The target was YtxJ, a bacillithiol system protein from Bacillaceae: MDAVVIQTREEFEQLSNQYQNFILFKHSLTCPISAEAKREFDLFCKETDTPVFILYVQKARDLSNEIAFLYSVKHESPQILIFKNNQVIWSDSHSNIKHDLITRQVEQTLK

The starting binder was this nanobody: QVQLQESGGGLVQAGGSLRLSCAASGNSSDLNNVGWYRQAPGKEREFVAAIFSGGYASYADSVKGRFTISRDNAKNTVYLQMNSLKPEDTAVYYCASAGLDYWGQGTQVTVSS

In silico complex, binder last:
């Protein structure tokens, strides 16, 4: 699947109301670690049927910080979050973001 | 039950300062993660700032550098220090705990030019 870009609180509310299970990737446009994490995320996206979303931290910082508050998950960038039933059930950040780990976590948490 | 009470709002001239308080009543640790939101007439409620139990704070871009969130655990109270206030900061300010589970009644902040 292609990841859908979100920027606004309204966009996030729409997807969280529409999907009980989804994945959000927080991407920093200027960070080499985030660029590598983005490549791993893109590899995962090619093979998943789970809804996938991306925000760019430089363009959606207020939303990124609000999500951290609402779901009690400290903001990191890059960061990946798995949502299930209006909760973040798994997250990871920085160099830990690998497509095979994401795939395994989706199988363990969303199946 | 936990009740949140905002206070410290009022009328202030642009460039001025106000300090808002969010106090929890009840025997609870529900002030571990506290956020401030604001809503101007005809606009949607927007995120302003949050403080986590470990002391980490975050701010909306529009208030960063002007607002400071802090906590006093002895008083079970979170503060929002608002400096260099602008007319666009005019809104009702709400504090919330655990995201949107608990809302206060709000305190009006009006910044005149």
């Amino acid at each position: 699947m292609d990841a859908v870009v979100i920027q606004t609180r309204e966009e996030f509310e729409q997807l969280s109301n529409q999907y009980q299970n989804f994945i959000l990737f927080k991407h920093s446009l200027t960070c080499p670690i985030s660029a590598e994490a983005k490549r791993e995320f893109d590899l995962f996206c090619k093979e998943t049927d789970t809804p996938v979303f991306i925000l760019y931290v430089q363009k959606a910082r207020d939303l990124s910080n609000e999500i951290a508050f609402l779901y009690s998950v400290k903001h990191e960038s890059p960061q990946i979050l798995i949502f299930k039933n209006n909760q973040v059930i798994w997250s990871d950040s920085h160099s830990n973001i690998k497509h095979d780990l994401i795939t395994r976590q989706v199988e363990q948490t969303l199946k | 039950q936990v009740q949140l009470q905002e206070s410290g709002g009022g009328l202030v001239q642009a460039g001025g300062s106000l300090r808002l308080s969010c106090a929890a009543s009840g025997n609870s640790s529900d002030l571990n993660n506290v956020g401030w939101y604001r809503q101007a007439p005809g606009k949607e409620r927007e995120f302003v700032a949050a403080i986590f139990s470990g002391g980490y704070a975050s701010y909306a871009d529009s208030v960063k550098g002007r607002f400071t969130i802090s906590r006093d655990n002895a008083k079970n109270t979170v503060y929002l220090q608002m400096n260099s206030l602008k007319p666009e900061d005019t809104a009702v300010y709400y504090c919330a705990s655990a995201g949107l589970d608990y809302w206060g009644q709000g305190t009006q902040v009006t910044v005149s030019s």

Both chains are numbered sequentially, without an antibody scheme. The site centered on a target helix carrying D62, N65, E66, A68 and F69, and ran into the loop at S72. Nanobody N33, Y37 and A50 packed around target F69, with N33 hydrogen-bonding to target S72 and Y37 to target E66. Nanobody F47, F52 and S58 lay along the same helix. Every structure and outcome here was computed, and none was measured.

## Candidate 1: V34S/G35Y

Predicted binding of V34S/G35Y was far weaker than that of the starting design. Both CDR1 positions had only grazed target F69, and the variant had no reliable placement. A tyrosine may not fit where glycine sat, although the serine could also have contributed.

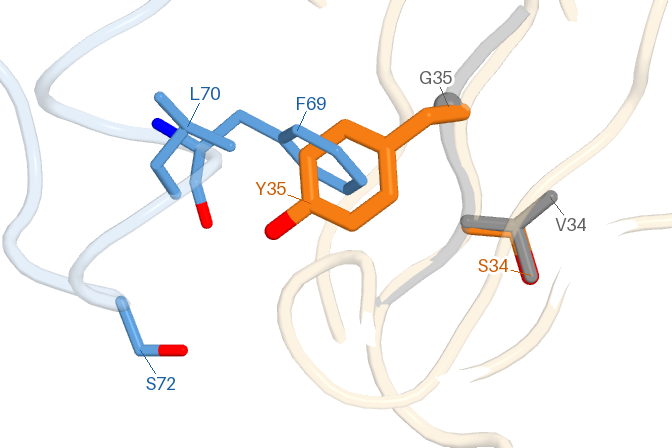
V34S/G35Y overlaid on the earlier pose near target F69, L70 and S72, with old side chains gray, new ones orange and target residues blue. Here and below, any dashes link polar atoms that lie close in one sampled model; the text counts only contacts that most of the models share.

## Candidate 2: V34I/G99Q

The V34I/G99Q change helped predicted binding, and both mutations were kept. I34, like the valine, just brushed target F69. In CDR3, Q99 replaced glancing contacts with hydrogen bonds to the backbone of target L70, one from its own backbone, while nanobody F52 gained packing on target S72. The new bonds offered a plausible, though not isolated, explanation.

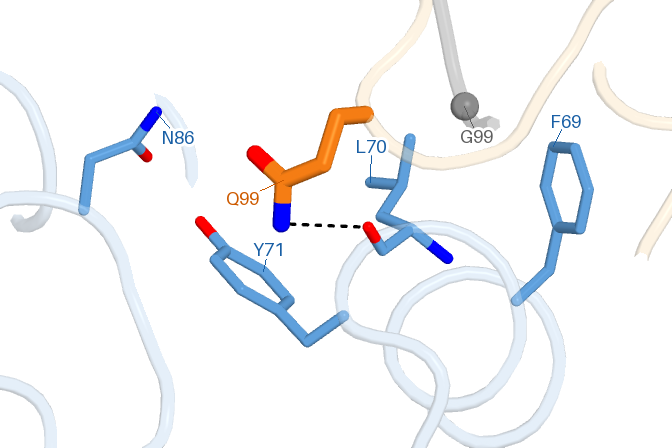
G99Q with target F69, L70, Y71 and N86.

## Candidate 3: S58L

S58L amounted to a large downgrade in modelled binding. The CDR2 serine had packed on target N65, and with leucine the complex could not be placed confidently. That contact alone did not explain so large a loss.

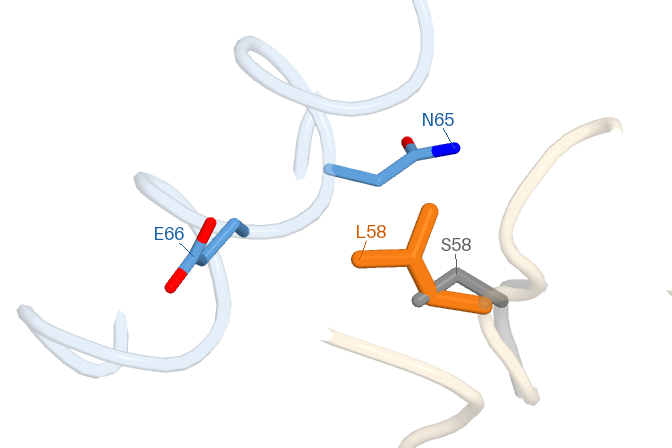
S58L overlaid on the earlier pose beside target N65 and E66.

## Candidate 4: I34M/A98F

For I34M/A98F, computed binding fell far below the best design so far. I34 had skimmed target F69, and A98 had sat lightly against target F69, L70 and S72. No convincing pose emerged, perhaps because a phenyl ring crowded that spot.

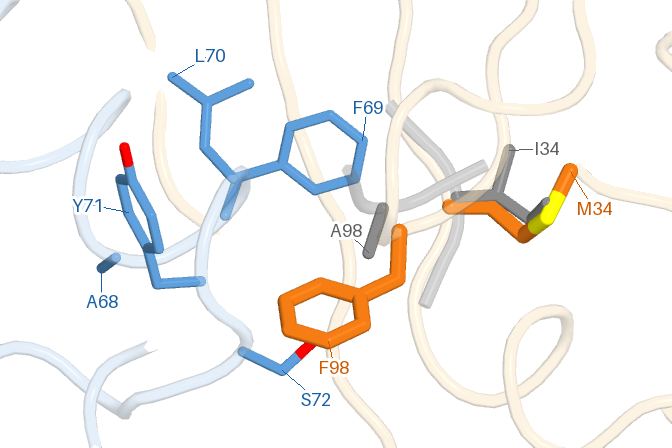
I34M/A98F overlaid on the earlier pose along target A68 to S72.

## Candidate 5: F52L/A98T

The F52L/A98T change was about neutral for predicted binding and was not kept. L52 packed on target K74, where phenylalanine had covered A68 and S72. The hydroxyl-bearing T98 turned alanine's light contacts into hydrogen bonds with target S72 and the backbone of F69 and L70. Gains and losses may have cancelled.

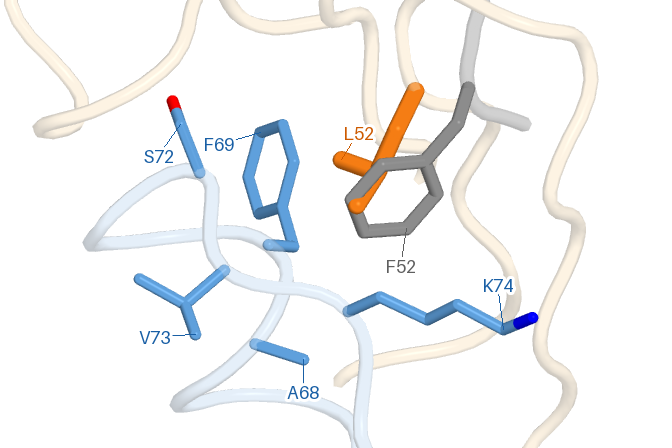
F52L with target A68, F69, S72, V73 and K74.

## Candidate 6: Q99A

Q99A was a steep step down in expected binding. The hydrogen bonds to target L70 disappeared and the nanobody shifted pose, leaving A99 grazing target K74. With I34 still present, this suggested that glutamine helped anchor CDR3, although the original glycine had also supported the earlier pose.

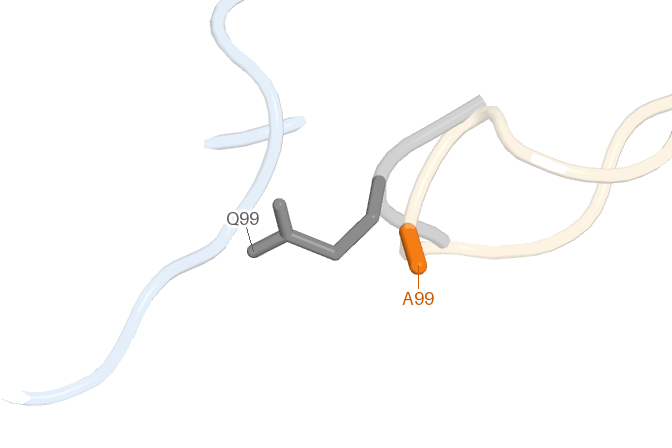
Q99A with the old binder overlaid on the new pose, and no target residue close enough to draw.

## Candidate 7: S97I

The S97I variant was predicted to bind far more weakly than the best design so far. The serine had made only marginal contact with target F69, yet isoleucine left the pose unresolved. A branched hydrophobic side chain may have distorted the start of CDR3.

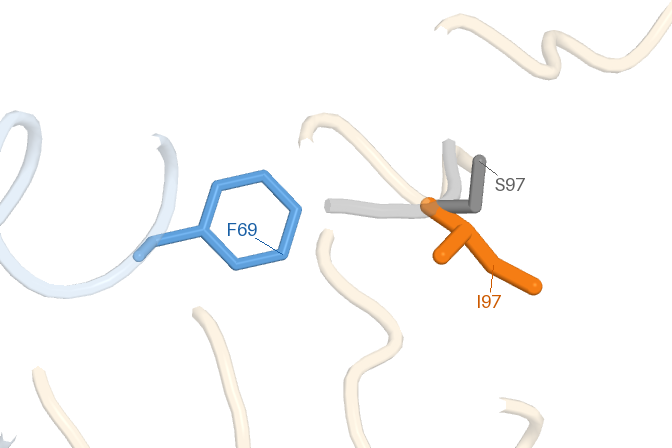
S97I overlaid on the earlier pose beside target F69.

## Candidate 8: A50M/Y56D/A96Q

The A50M/Y56D/A96Q change badly hurt modelled binding, leaving no dependable pose. A50 had packed on target F69, A96 had brushed it, and Y56 had rested on target K74. Crowding around F69 or loss of the tyrosine ring could have been responsible; an acid near the lysine did not compensate.

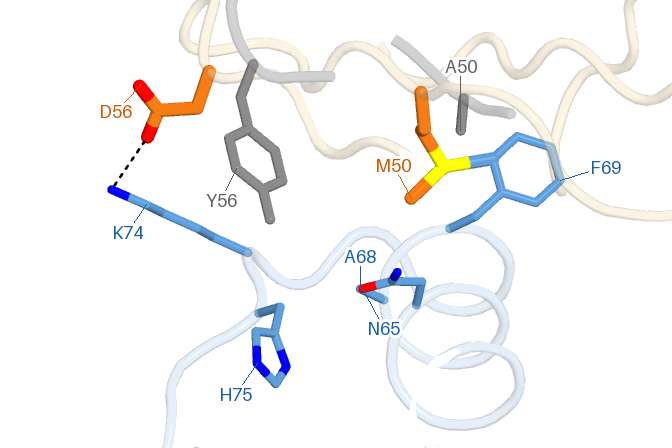
A50M and Y56D with target N65, A68, F69, K74 and H75.

## Candidate 9: G35H

G35H was a major downgrade in predicted binding. Glycine had lain at the edge of target F69, and histidine gave no credible complex. This single mutation supported the idea that position 35 had little room for a ring.

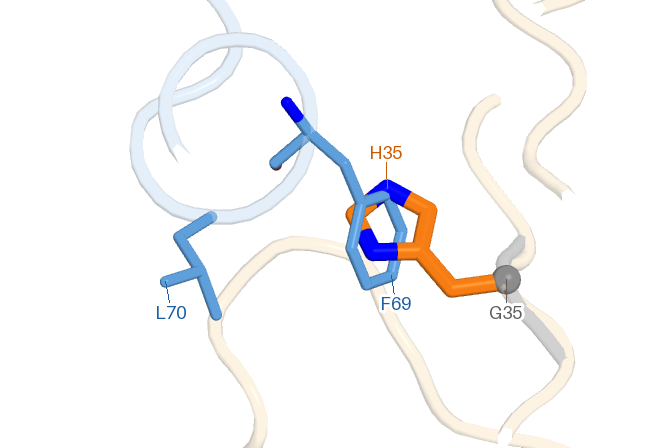
G35H overlaid on the earlier pose near target F69 and L70.

## Candidate 10: F52V/S97A/L100F

With F52V/S97A/L100F, computed binding was much weaker than for the best design so far. F52 had packed on target A68 and S72, S97 had grazed target F69, and L100 had packed on target L70. Without a trustworthy pose, the loss could not be assigned to any one mutation.

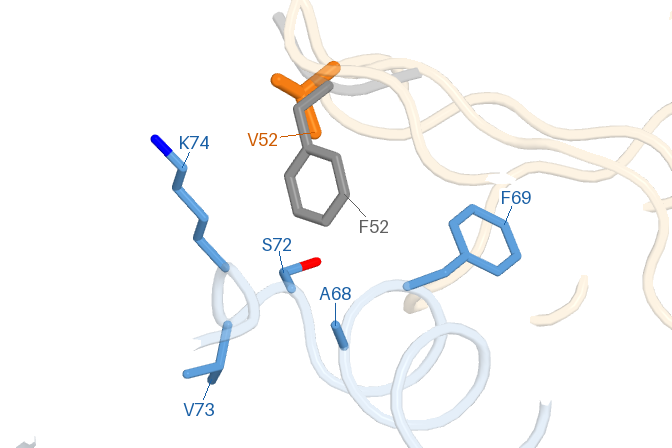
F52V overlaid on the earlier pose near target A68, F69 and S72 to K74.

## Candidate 11: I34D/G35N/F52L

The I34D/G35N/F52L change sharply reduced predicted binding, and the placement became uncertain. Leucine had been tolerated at 52 alongside T98, so suspicion fell on the two positions bordering target F69. Position 34 usually points into a nanobody's core, where aspartate would be costly.

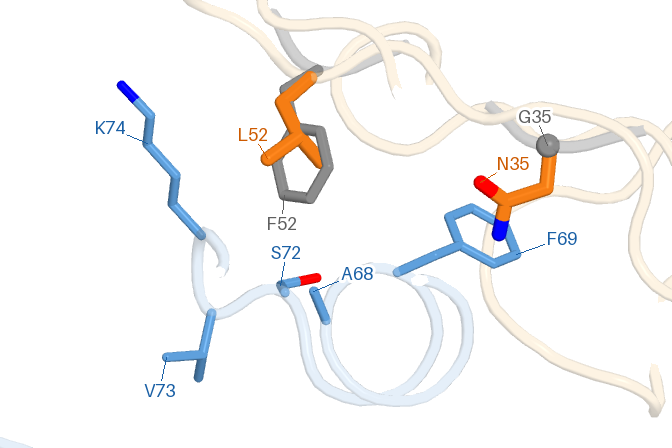
G35N and F52L overlaid on the earlier pose near target A68, F69 and S72 to K74.

## Candidate 12: S53K

S53K was an upgrade in predicted binding and was carried forward. Neither serine nor lysine held a steady target contact at this CDR2 position, but neighboring F52 gained packing on target V73. The benefit was presumably indirect, perhaps a small adjustment of the loop.

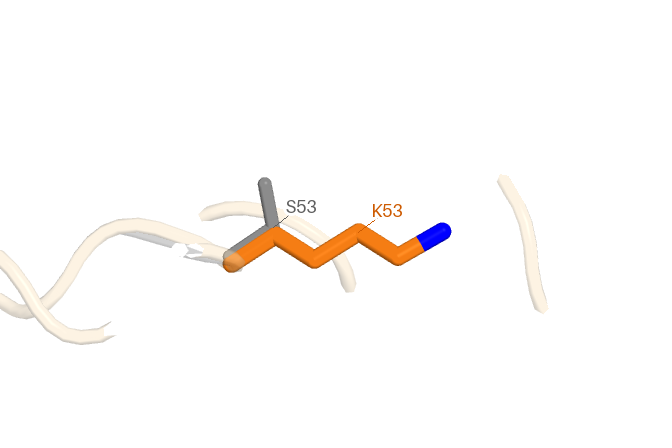
S53K, with no target residue close enough to draw.

## Candidate 13: S58R/Y59S

Modelled binding of S58R/Y59S dropped far below the best design so far. S58 had packed on target N65, and Y59 had skimmed target D62 and N65. No reliable complex remained to show whether the long cationic side chain or the missing ring mattered more.

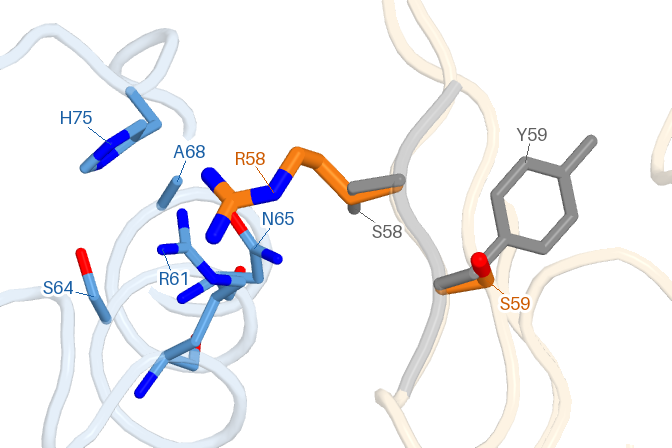
S58R/Y59S overlaid on the earlier pose near target R61, S64, N65, A68 and H75.

## Candidate 14: N33D/F52L

The N33D/F52L change greatly weakened expected binding and left the pose in doubt. N33 had packed on target F69 and hydrogen-bonded to S72, while F52 had covered target A68 and S72 to K74. Aspartate adds charge and cannot donate a side-chain hydrogen bond, which may have compounded the smaller surface of leucine.

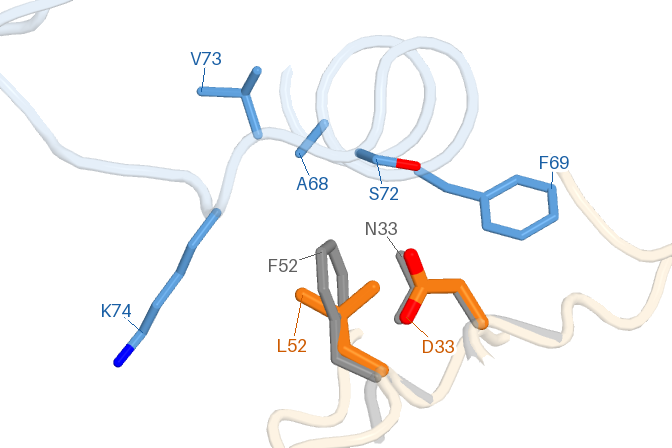
N33D/F52L overlaid on the earlier pose near target A68, F69 and S72 to K74.

## Candidate 15: G35P/Y59F/A98S

G35P/Y59F/A98S was a severe setback for predicted binding, with no settled pose. G35 had grazed target F69, A98 had packed on it, and Y59 had brushed target D62 and N65. Proline, which restricts the backbone and lacks an amide hydrogen, was the likeliest culprit, though it was not tried alone.

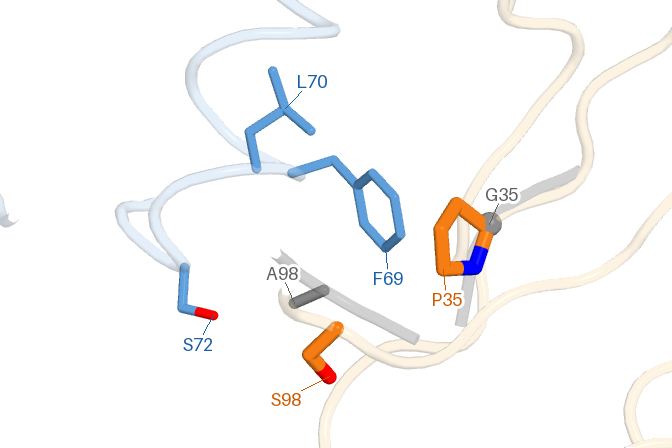
G35P and A98S overlaid on the earlier pose near target F69, L70 and S72.

## Candidate 16: S58L/Y59F/D101K

The S58L/Y59F/D101K variant was predicted to bind more strongly than the best design so far, and all three mutations were kept. L58 packed on target N65 as serine had, and F59 turned a light contact into a backbone hydrogen bond with N65. K101, like the aspartate, made no lasting contact. Elsewhere, nanobody F52 gained packing on target F69, while Y56 and Q99 hydrogen-bonded to the backbone of target H75 and N86, respectively. Since S58L had fared poorly alone, its effect seemed to depend on the accompanying mutations or on K53.

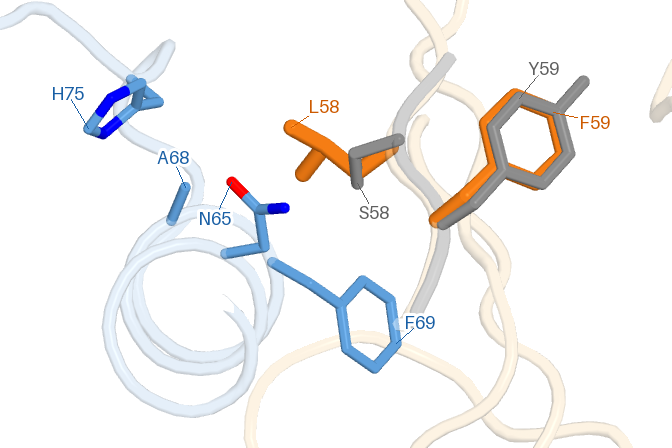
S58L and Y59F with target N65, A68, F69 and H75.

## Candidate 17: N33S/Y56S/Q99R

The N33S/Y56S/Q99R change cost a great deal of computed binding. S33 still packed on target F69 but lost the bond to S72, and S56 no longer reached target K74 or H75. R99 kept the backbone pairing with target L70 but traded hydrogen bonds to N86 for packing on Q87. Nanobody F47 and F52 also lost packing on target N65 and V73, respectively. The losses probably added up.

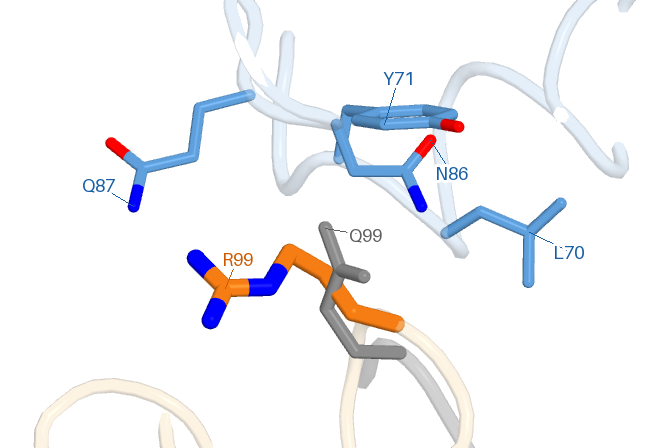
Q99R with target L70, Y71, N86 and Q87.

## Candidate 18: A50Y/Y56G

A50Y/Y56G was a large downgrade in modelled binding, with no convincing placement. Tyrosine added bulk where A50 had fitted against target F69, while glycine removed the side chain that had reached target K74 and H75. Either could have been enough.

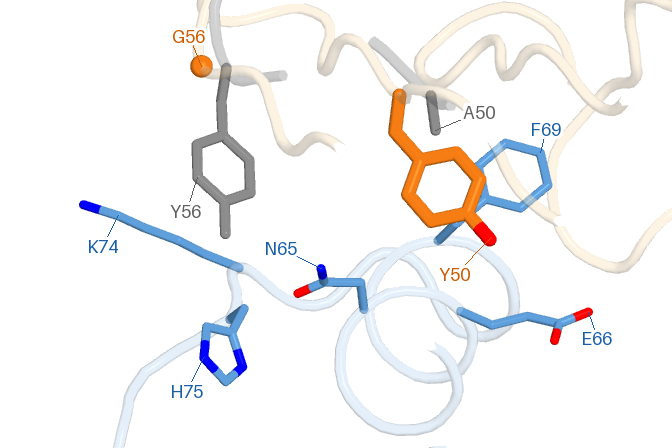
A50Y/Y56G with target N65, E66, F69, K74 and H75.

## Candidate 19: A50R/Y56M/L100V

Predicted binding of A50R/Y56M/L100V was far weaker than that of the best design so far. The nanobody moved, and these positions left target F69, K74, H75 and L70. R50 formed a salt bridge with target E10, packed on E11 and hydrogen-bonded to Q14. M56 packed on target V4, Y19 and F53, and V100 grazed target E10. These contacts evidently did not make up for the original ones.

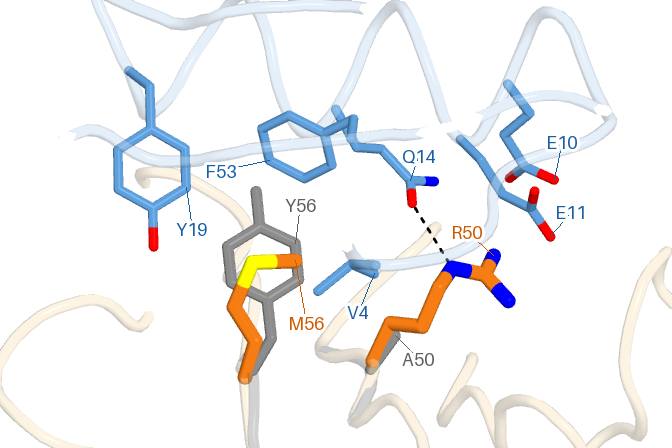
A50R and Y56M near target V4, E10, E11, Q14, Y19 and F53, with the old binder overlaid on the new pose.

## The final design and its site

Candidate 16 was the best overall, carrying V34I/S53K/S58L/Y59F/G99Q/D101K: QVQLQESGGGLVQAGGSLRLSCAASGNSSDLNNIGWYRQAPGKEREFVAAIFKGGYALFADSVKGRFTISRDNAKNTVYLQMNSLKPEDTAVYYCASAQLKYWGQGTQVTVSS

Its interface was confidently modelled, and its predicted binding was far stronger than at the start.

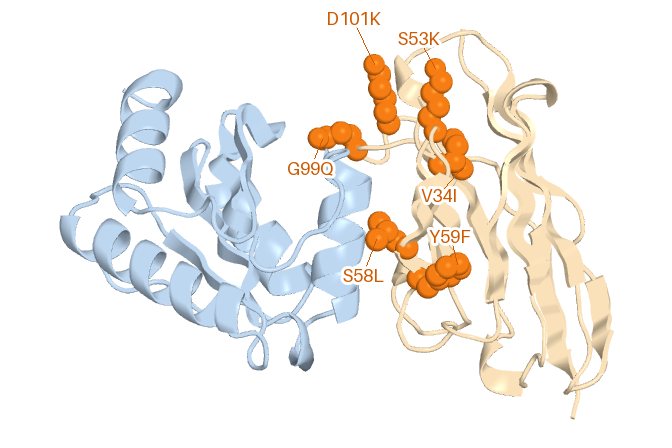
The final complex, with the target pale blue, the binder pale orange and the mutated side chains as orange spheres.

The predictions favored a binder that cradled target F69 with N33, Y37, F47 and F52 while keeping small residues nearby: glycine at 35, alanine at 50, serine at 97, and alanine or possibly threonine at 98. Polar anchors surrounded this center, with N33 bonding to target S72, Y37 to target E66, and Q99 to target L70 and N86. The favored design also laid aromatic F52 and Y56 along the target's S72 to H75 loop, L100 on target L70, and L58 and F59 by target N65. That last pair was favored only in combination, with lysines at 53 and 101 that made no steady contact.

The predictions argued against adding bulk around target F69, shortening Q99, or giving up N33 or Y56, although those last two were only ever changed alongside other positions.